# Design review: a minibinder for an Actinomycetes ferredoxin

Target, a ferredoxin from Actinomycetes: MDEKTATRYRVTVAEDVCIGSGSCIAAAPTFFDWGDDHAARARAELVAPDEAILDCAECCPVGAITVTDEATGRTLAP

Starting binder, 93 residues: SNRRRRRIIDENVRYFSRLAERTALKLGASKKLREEVVRIVAEIERMALQKMFQRLKDEDDEKVIEREVEEFVAYHDRMVPKLAKFHIKILQQ

This is the structural model for those sequences.
């Protein structure tokens, strides 16, 4: 299956990779917020598909955001 | 040394700042917008380089350090234009 057929995204932020730039929070505050240790976090792990989530993962400067198809486990972004 | 690592950071932040500025210029951003995007990218790239060197704080092999810097530069050379464009969109919303 590909990213256009996913019914749910699993969104994770790797705290140890995140540098705390705040880019994803500024771009998509409904999906991301500040977590612990000056890292970003996903507000909810399982969310309906939304292009903004994929954009944040693709444009993360350190690749800290991963989006997977919840049903298949396939990585959709970065 | 710490002084050498700081020089590497400064030189590469300047390089990526220029790349961000050229990208913003190509996209037709106003002078004010370009300046803000450059400031944001410079901060991000400095933070990323500092984190890389923190991971390498106990590394003494100069060839390992050189390879890590080369890999960083290659990745961010491709990433910075995307990052600049992304931040232009954020600042205009």

The target site comprises a loop around D16 to S21, helical residues from S23 to A27 and D55 to C59, and a loop containing C60, P61 and V62. Much of it offers small side chains and backbone groups, with acidic residues at D16, D55 and E58.

The starting binder meets it with I44, M47 and K51 from helix 2, with M79, L83, F86, H87 and I90 from helix 3, and with the terminal Q93. All structures and binding effects described here are computed, not measured. Each round applies its changes to the current lead, the best design up to that point.

## Round 1: M79V

M79V, in helix 3, is predicted to impair binding. The original methionine rests against target P61, while the variant cannot be placed reliably on the target. Valine is shorter and branches near the backbone, so it may fill this space less well in the starting design.

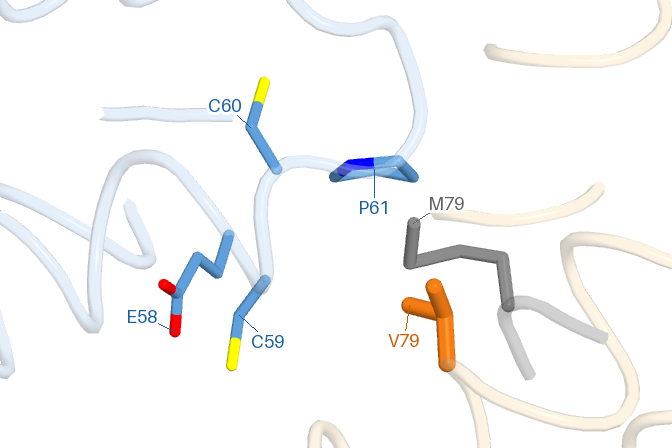
M79V beside target E58, C59, C60 and P61, with the old side chain gray, the new one orange and target residues blue. Only one of the repeated predictions is pictured each time, with dashes for its possible hydrogen bonds; a bond that most other predictions lack is treated as absent in the text.

## Round 2: M47K and I90V

Predicted affinity decreases with M47K in helix 2 and I90V in helix 3. Binder M47 lies against target I19 and G20, and binder I90 against target A26 and A27. The variant's position is uncertain. Adding charge at one nonpolar contact or trimming the other could account for the loss.

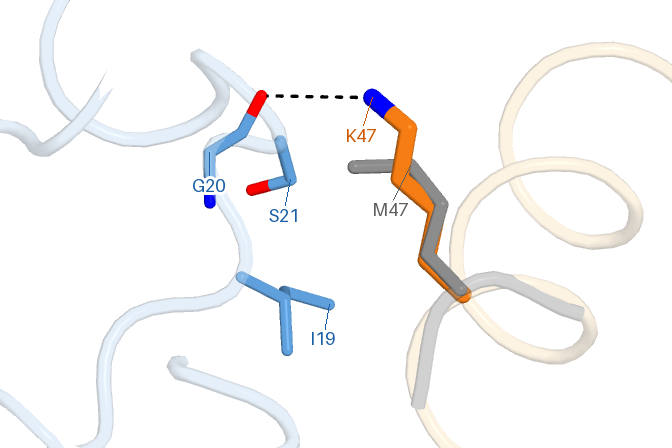
M47K with target I19, G20 and S21.

## Round 3: K63E and M79V

Combining K63E with M79V is predicted to impair binding. Binder K63, in helix 3, has no persistent target contact, and M79 touches target P61. As in round 1, no dependable complex emerges, so the charge reversal does not rescue the valine.

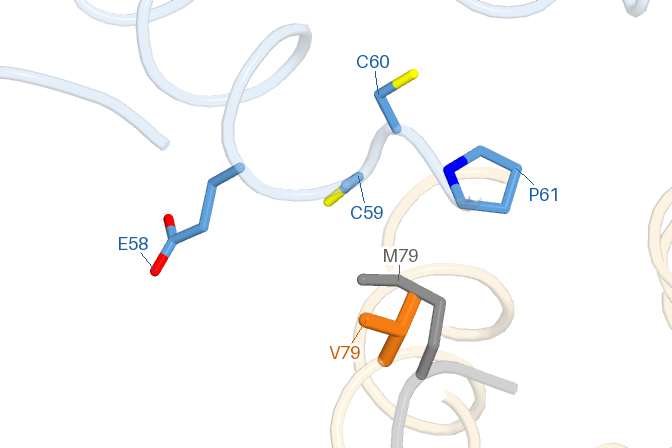
M79V near target E58 through P61.

## Round 4: I90K

With I90K, predicted affinity decreases sharply. The isoleucine covers the methyl groups of target A26 and A27, and the lysine variant has no well-defined binding mode. Alanine side chains offer a charge nothing to pair with, which likely explains the cost.

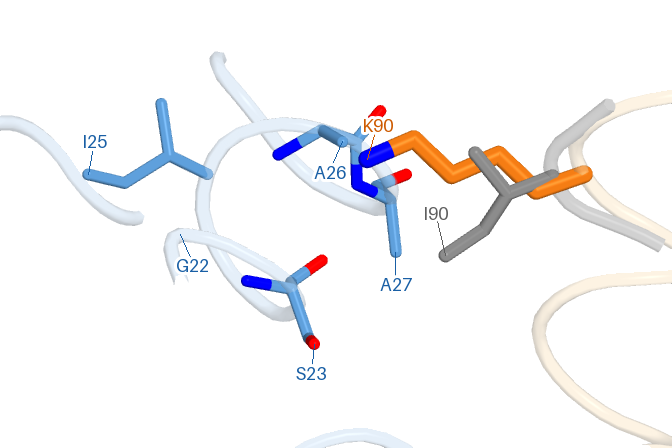
I90K overlaid on the earlier design's pose, with target S23, A26 and A27.

## Round 5: K51Q and L83K

K51Q in helix 2 and L83K in helix 3 are together predicted to impair binding severely. Binder K51 hydrogen-bonds to the backbone of target D16 and C18 and leans on I19, while binder L83 contacts target P61. The variant's placement is unresolved. Glutamine lacks lysine's reach and charge, and the new lysine may sit poorly against proline, but either change could be responsible.

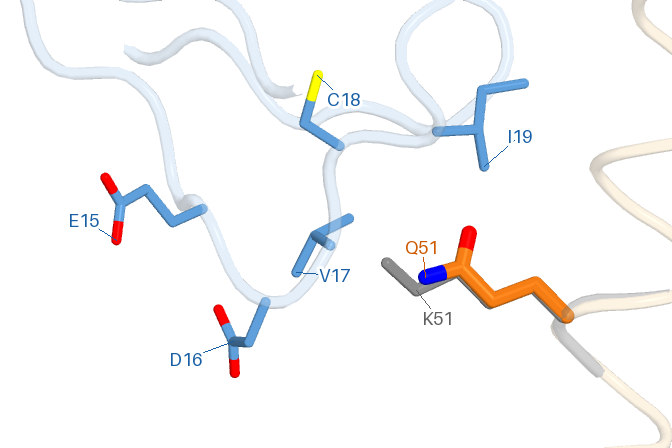
K51Q superimposed on the earlier design's pose, beside target E15 through I19.

## Round 6: K82R and F86V

The helix 3 pair K82R and F86V lowers predicted affinity. Binder K82 only grazes target E58 and C59, whereas binder F86 sits among target S23, A27, C56 and C59. The new contacts cannot be read with confidence. Valine may be too short to span this patch, although its effect is not separated from the arginine's.

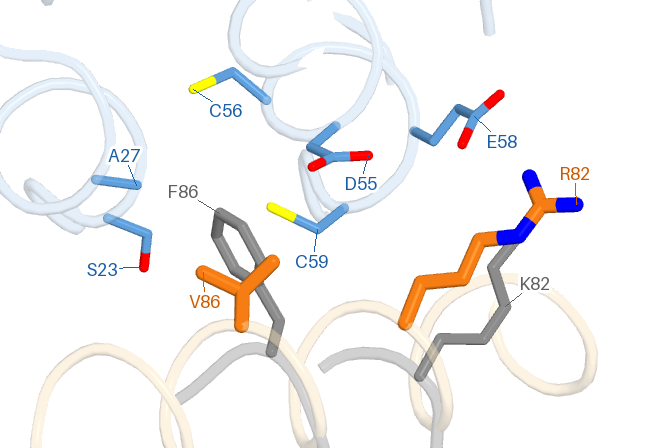
F86V and K82R with target S23, A27, D55, C56, E58 and C59.

## Round 7: I90V and Q93Y

A large decrease in predicted affinity follows I90V and Q93Y. Binder I90 covers target A26 and A27, and the terminal Q93 hydrogen-bonds to the backbone of that same A26. The variant yields no trustworthy arrangement. Both changes may loosen the hold on this target helix, one by removing nonpolar surface and the other by replacing an amide with a bulky ring.

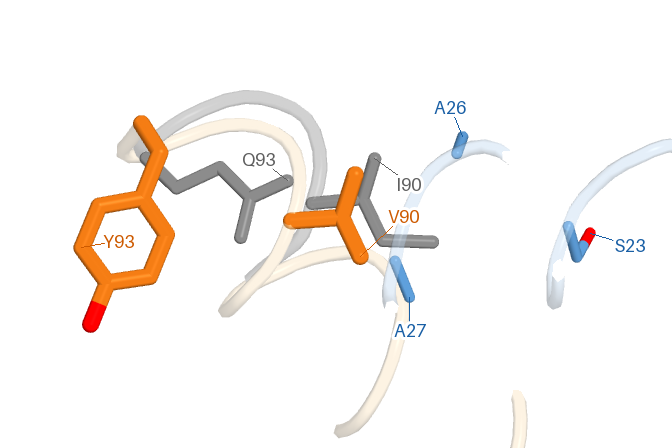
I90V and Q93Y beside target S23, A26 and A27.

## Round 8: K51R and F86Y

K51R with F86Y is predicted to impair binding greatly. The lysine bonds to the backbone of target D16 and C18, the phenylalanine fills the patch around target A27 and C56, and the variant's docking is uncertain. Both changes look conservative, yet arginine has a different hydrogen-bonding geometry and tyrosine's hydroxyl needs room and a partner. Either could be the obstacle.

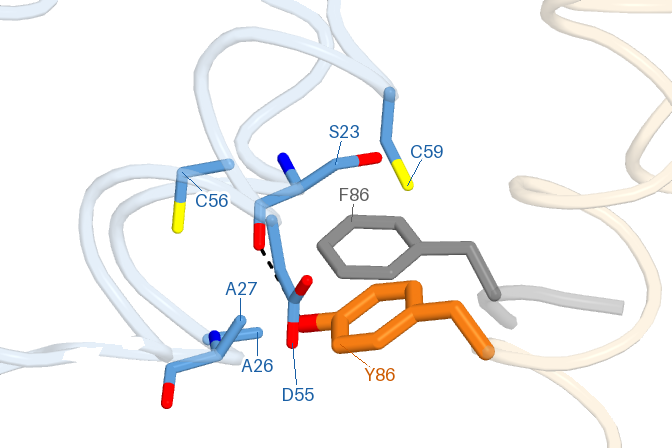
F86Y with target S23, A26, A27, D55, C56 and C59.

## Round 9: F86M

F86M is predicted to improve binding, and this variant becomes the current lead. Methionine keeps the ring's contacts with target S23, A27, C56 and C59 and also reaches D55. A long, flexible side chain plausibly follows this surface better than a rigid ring.

The interface shifts elsewhere too. Binder Y75 now touches target P61 and hydrogen-bonds to the C60 backbone, and binder H76 bonds to the target P61 backbone. In exchange, binder M47 leaves target G20, binder L83 leaves target P61, and binder K51 loses its bond to target C18.

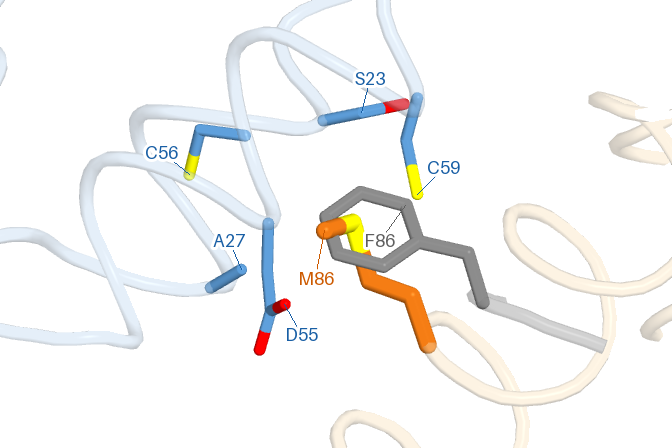
F86M among target S23, A27, D55, C56 and C59.

## Round 10: A42G and H76N

Predicted affinity decreases with A42G in helix 2 and H76N in helix 3. Binder position 42 has no lasting target contact either way. Binder N76 still touches target P61 but lacks histidine's backbone hydrogen bond, while binder A48 gains contact with that proline. The missing bond may matter, as may glycine's tendency to destabilize helices.

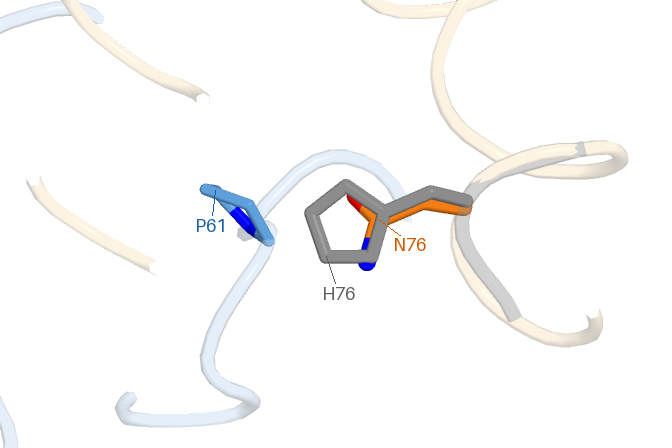
H76N next to target P61.

## Round 11: E43N and L49F

E43N and L49F, both in helix 2, are predicted to improve binding and are carried forward. Neither position touches the target consistently, before or after. Elsewhere, binder A48 meets target P61, binder K51 meets target V62, and binder Y75 adds a hydrogen bond to the target E58 backbone. The effect appears indirect, perhaps through helix packing or reduced negative charge near an acidic target, and cannot be assigned to either change.

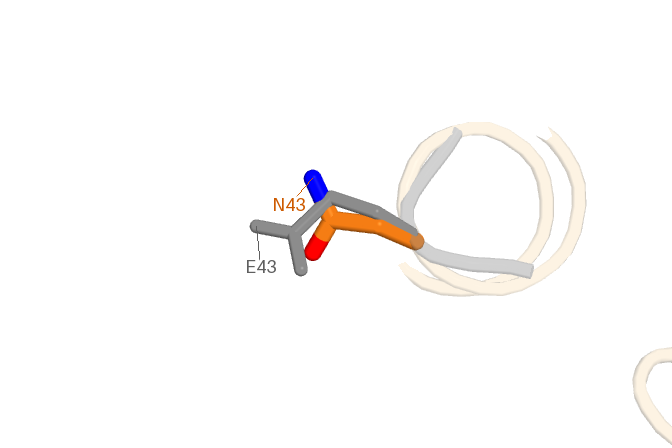
E43N, with no target residue near enough to be drawn.

## Round 12: H76N

On its own, H76N is predicted to impair binding severely. Histidine lies against target P61 and bonds to its backbone, whereas asparagine only brushes it. Binder F72 and M79 gain contact with target V62 and C60 respectively, but the K51 and Y75 interactions added in round 11 disappear. With M79 alongside, the shorter residue seems unable to reach its backbone partner.

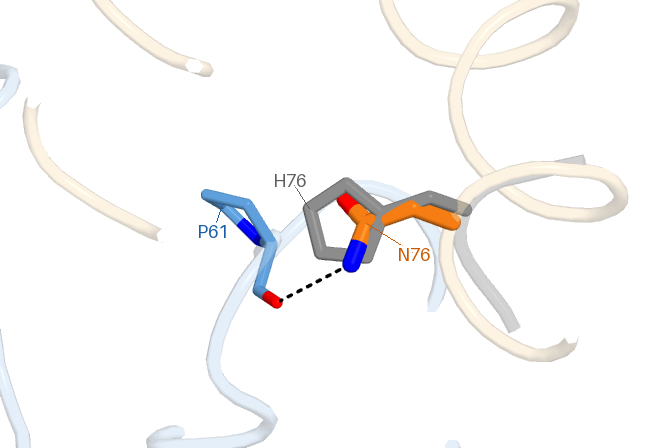
H76N and target P61.

## Round 13: E45M

E45M, in helix 2, causes a steep decrease in predicted affinity. The glutamate makes only marginal contact with target P61, and the methionine variant has no reliable placement. So slight a contact does not explain so large a loss.

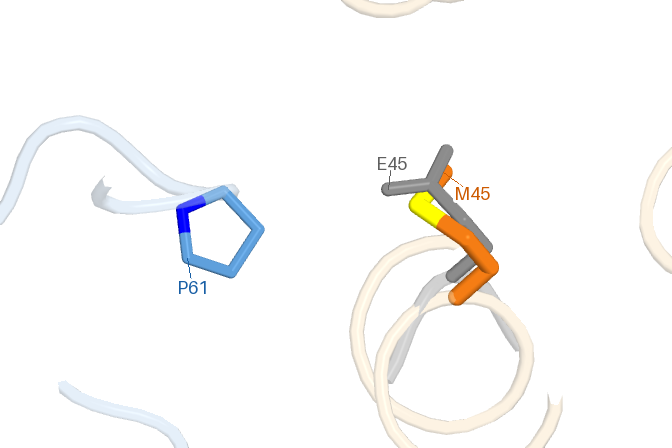
E45M near target P61.

## Round 14: D77N and M79V

D77N and M79V, in helix 3, leave predicted affinity essentially unchanged, and the current lead stays. Binder position 77 makes no stable target contact in either form. Binder M79 touches target C59 and P61, while V79 keeps only C59, and binder Y75 loses its bond to target E58. Valine is tolerated here, unlike in rounds 1 and 3, perhaps owing to the adopted changes or to D77N.

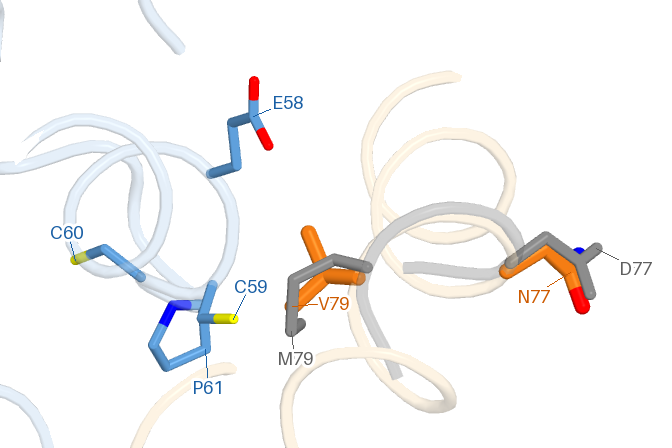
M79V and D77N with target E58 through P61.

## Round 15: Y75F

Y75F, in helix 3, is predicted to have little effect on binding and is not adopted. Phenylalanine stays against target P61 but gives up tyrosine's hydrogen bonds to the backbone of target E58 and C60. Those bonds apparently add little net benefit, possibly because they only replace bonds to water.

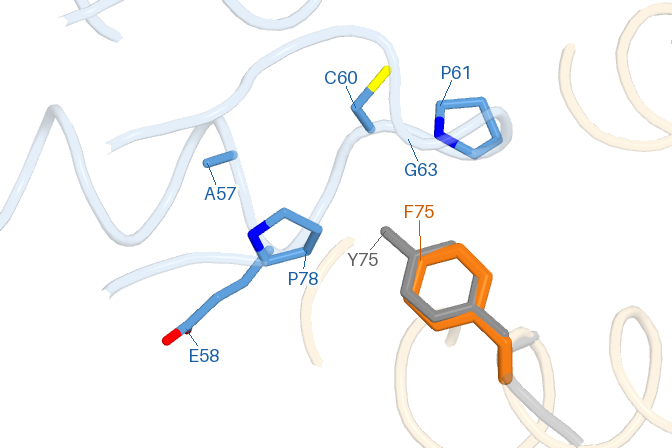
Y75F with target A57, E58, C60, P61, G63 and P78.

## Round 16: H76N and M79V

Together, H76N and M79V are predicted to improve binding greatly, giving a new current lead. Binder N76 retains histidine's contact and backbone hydrogen bond with target P61, and binder V79 retains methionine's contacts with target C59 and P61. Binder F72 meets target V62 as K51 leaves it, and binder Y75 loses its bond to target E58.

Rounds 12 and 14 start from the same design, and neither gains from having just one of these changes. The two sit about a helical turn apart, so shortening both may let the helix settle close enough for asparagine to make its bond.

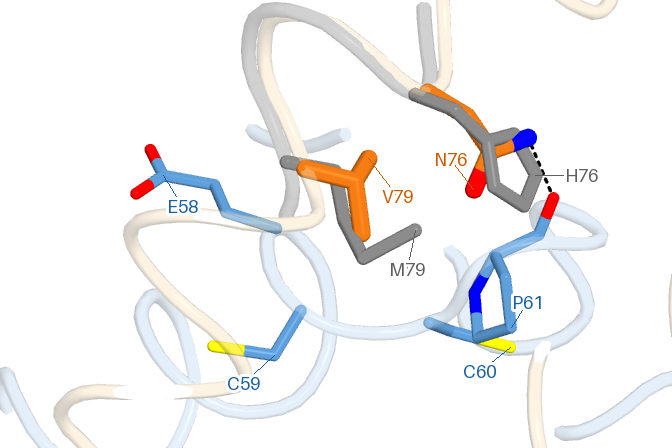
M79V and H76N beside target E58, C59, C60 and P61.

## Round 17: K82P and I90R

Predicted affinity decreases sharply with K82P and I90R. In the current lead, binder K82 forms a salt bridge with target E58, whereas proline only touches target C59. Binder R90 keeps target A26 but loses A27. Binder M47 and M86 also lose contact with target S21 and C56 respectively. The broken salt bridge, a proline within helix 3 and a charge on the alanine patch are all plausible causes.

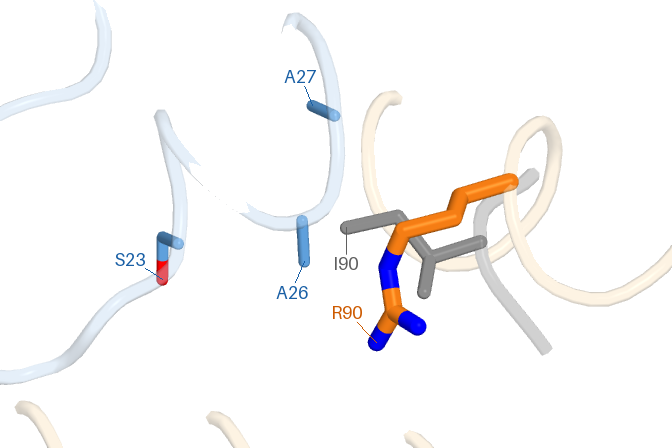
I90R with target S23, A26 and A27.

## The final design

The best design comes from round 16 and carries E43N, L49F, H76N, M79V and F86M. Its modelled interface is confident, and it is predicted to bind much more strongly than the starting binder.

Final sequence: SNRRRRRIIDENVRYFSRLAERTALKLGASKKLREEVVRIVANIERMAFQKMFQRLKDEDDEKVIEREVEEFVAYNDRVVPKLAKMHIKILQQ

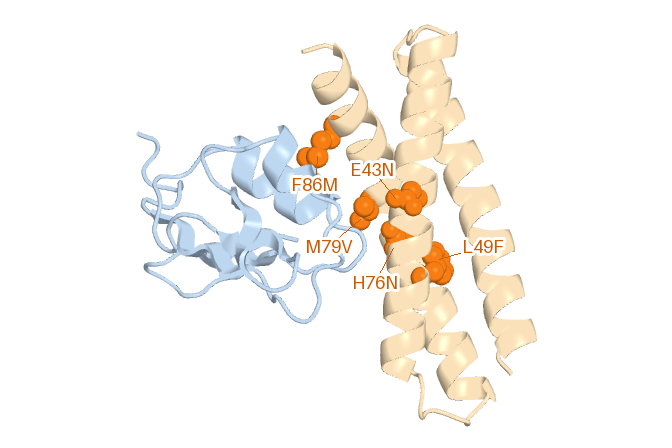
The final complex, with the target pale blue, the binder pale orange and side chains that differ from the start as orange spheres.

## What this target wants from a binder

The predictions favor close packing around target P61, supplied by binder I44, A48, Y75, N76 and V79, with F72 on neighboring target V62. Asparagine at 76 and valine at 79 are favored as a pair, and asparagine without the valine is best avoided. At 75, tyrosine and phenylalanine serve about equally.

Against the target helices, the predictions favor flexible, nonpolar methionine at binder 86 and isoleucine at binder 90, over target A26 and A27. Binder M47 provides similar nonpolar cover for target I19 and S21.

The polar anchors are binder K51 to the target D16 backbone, binder K82 to target E58, and binder H87 to target S23. Keeping them is the cautious choice, although the lysines are changed only alongside other residues and H87 is untested.

The clearest things to avoid are lysine at binder 90 and methionine at binder 45. Paired changes also suggest caution with charge at binder 47 or 83, valine or tyrosine at 86, valine or arginine at 90, and proline within helix 3.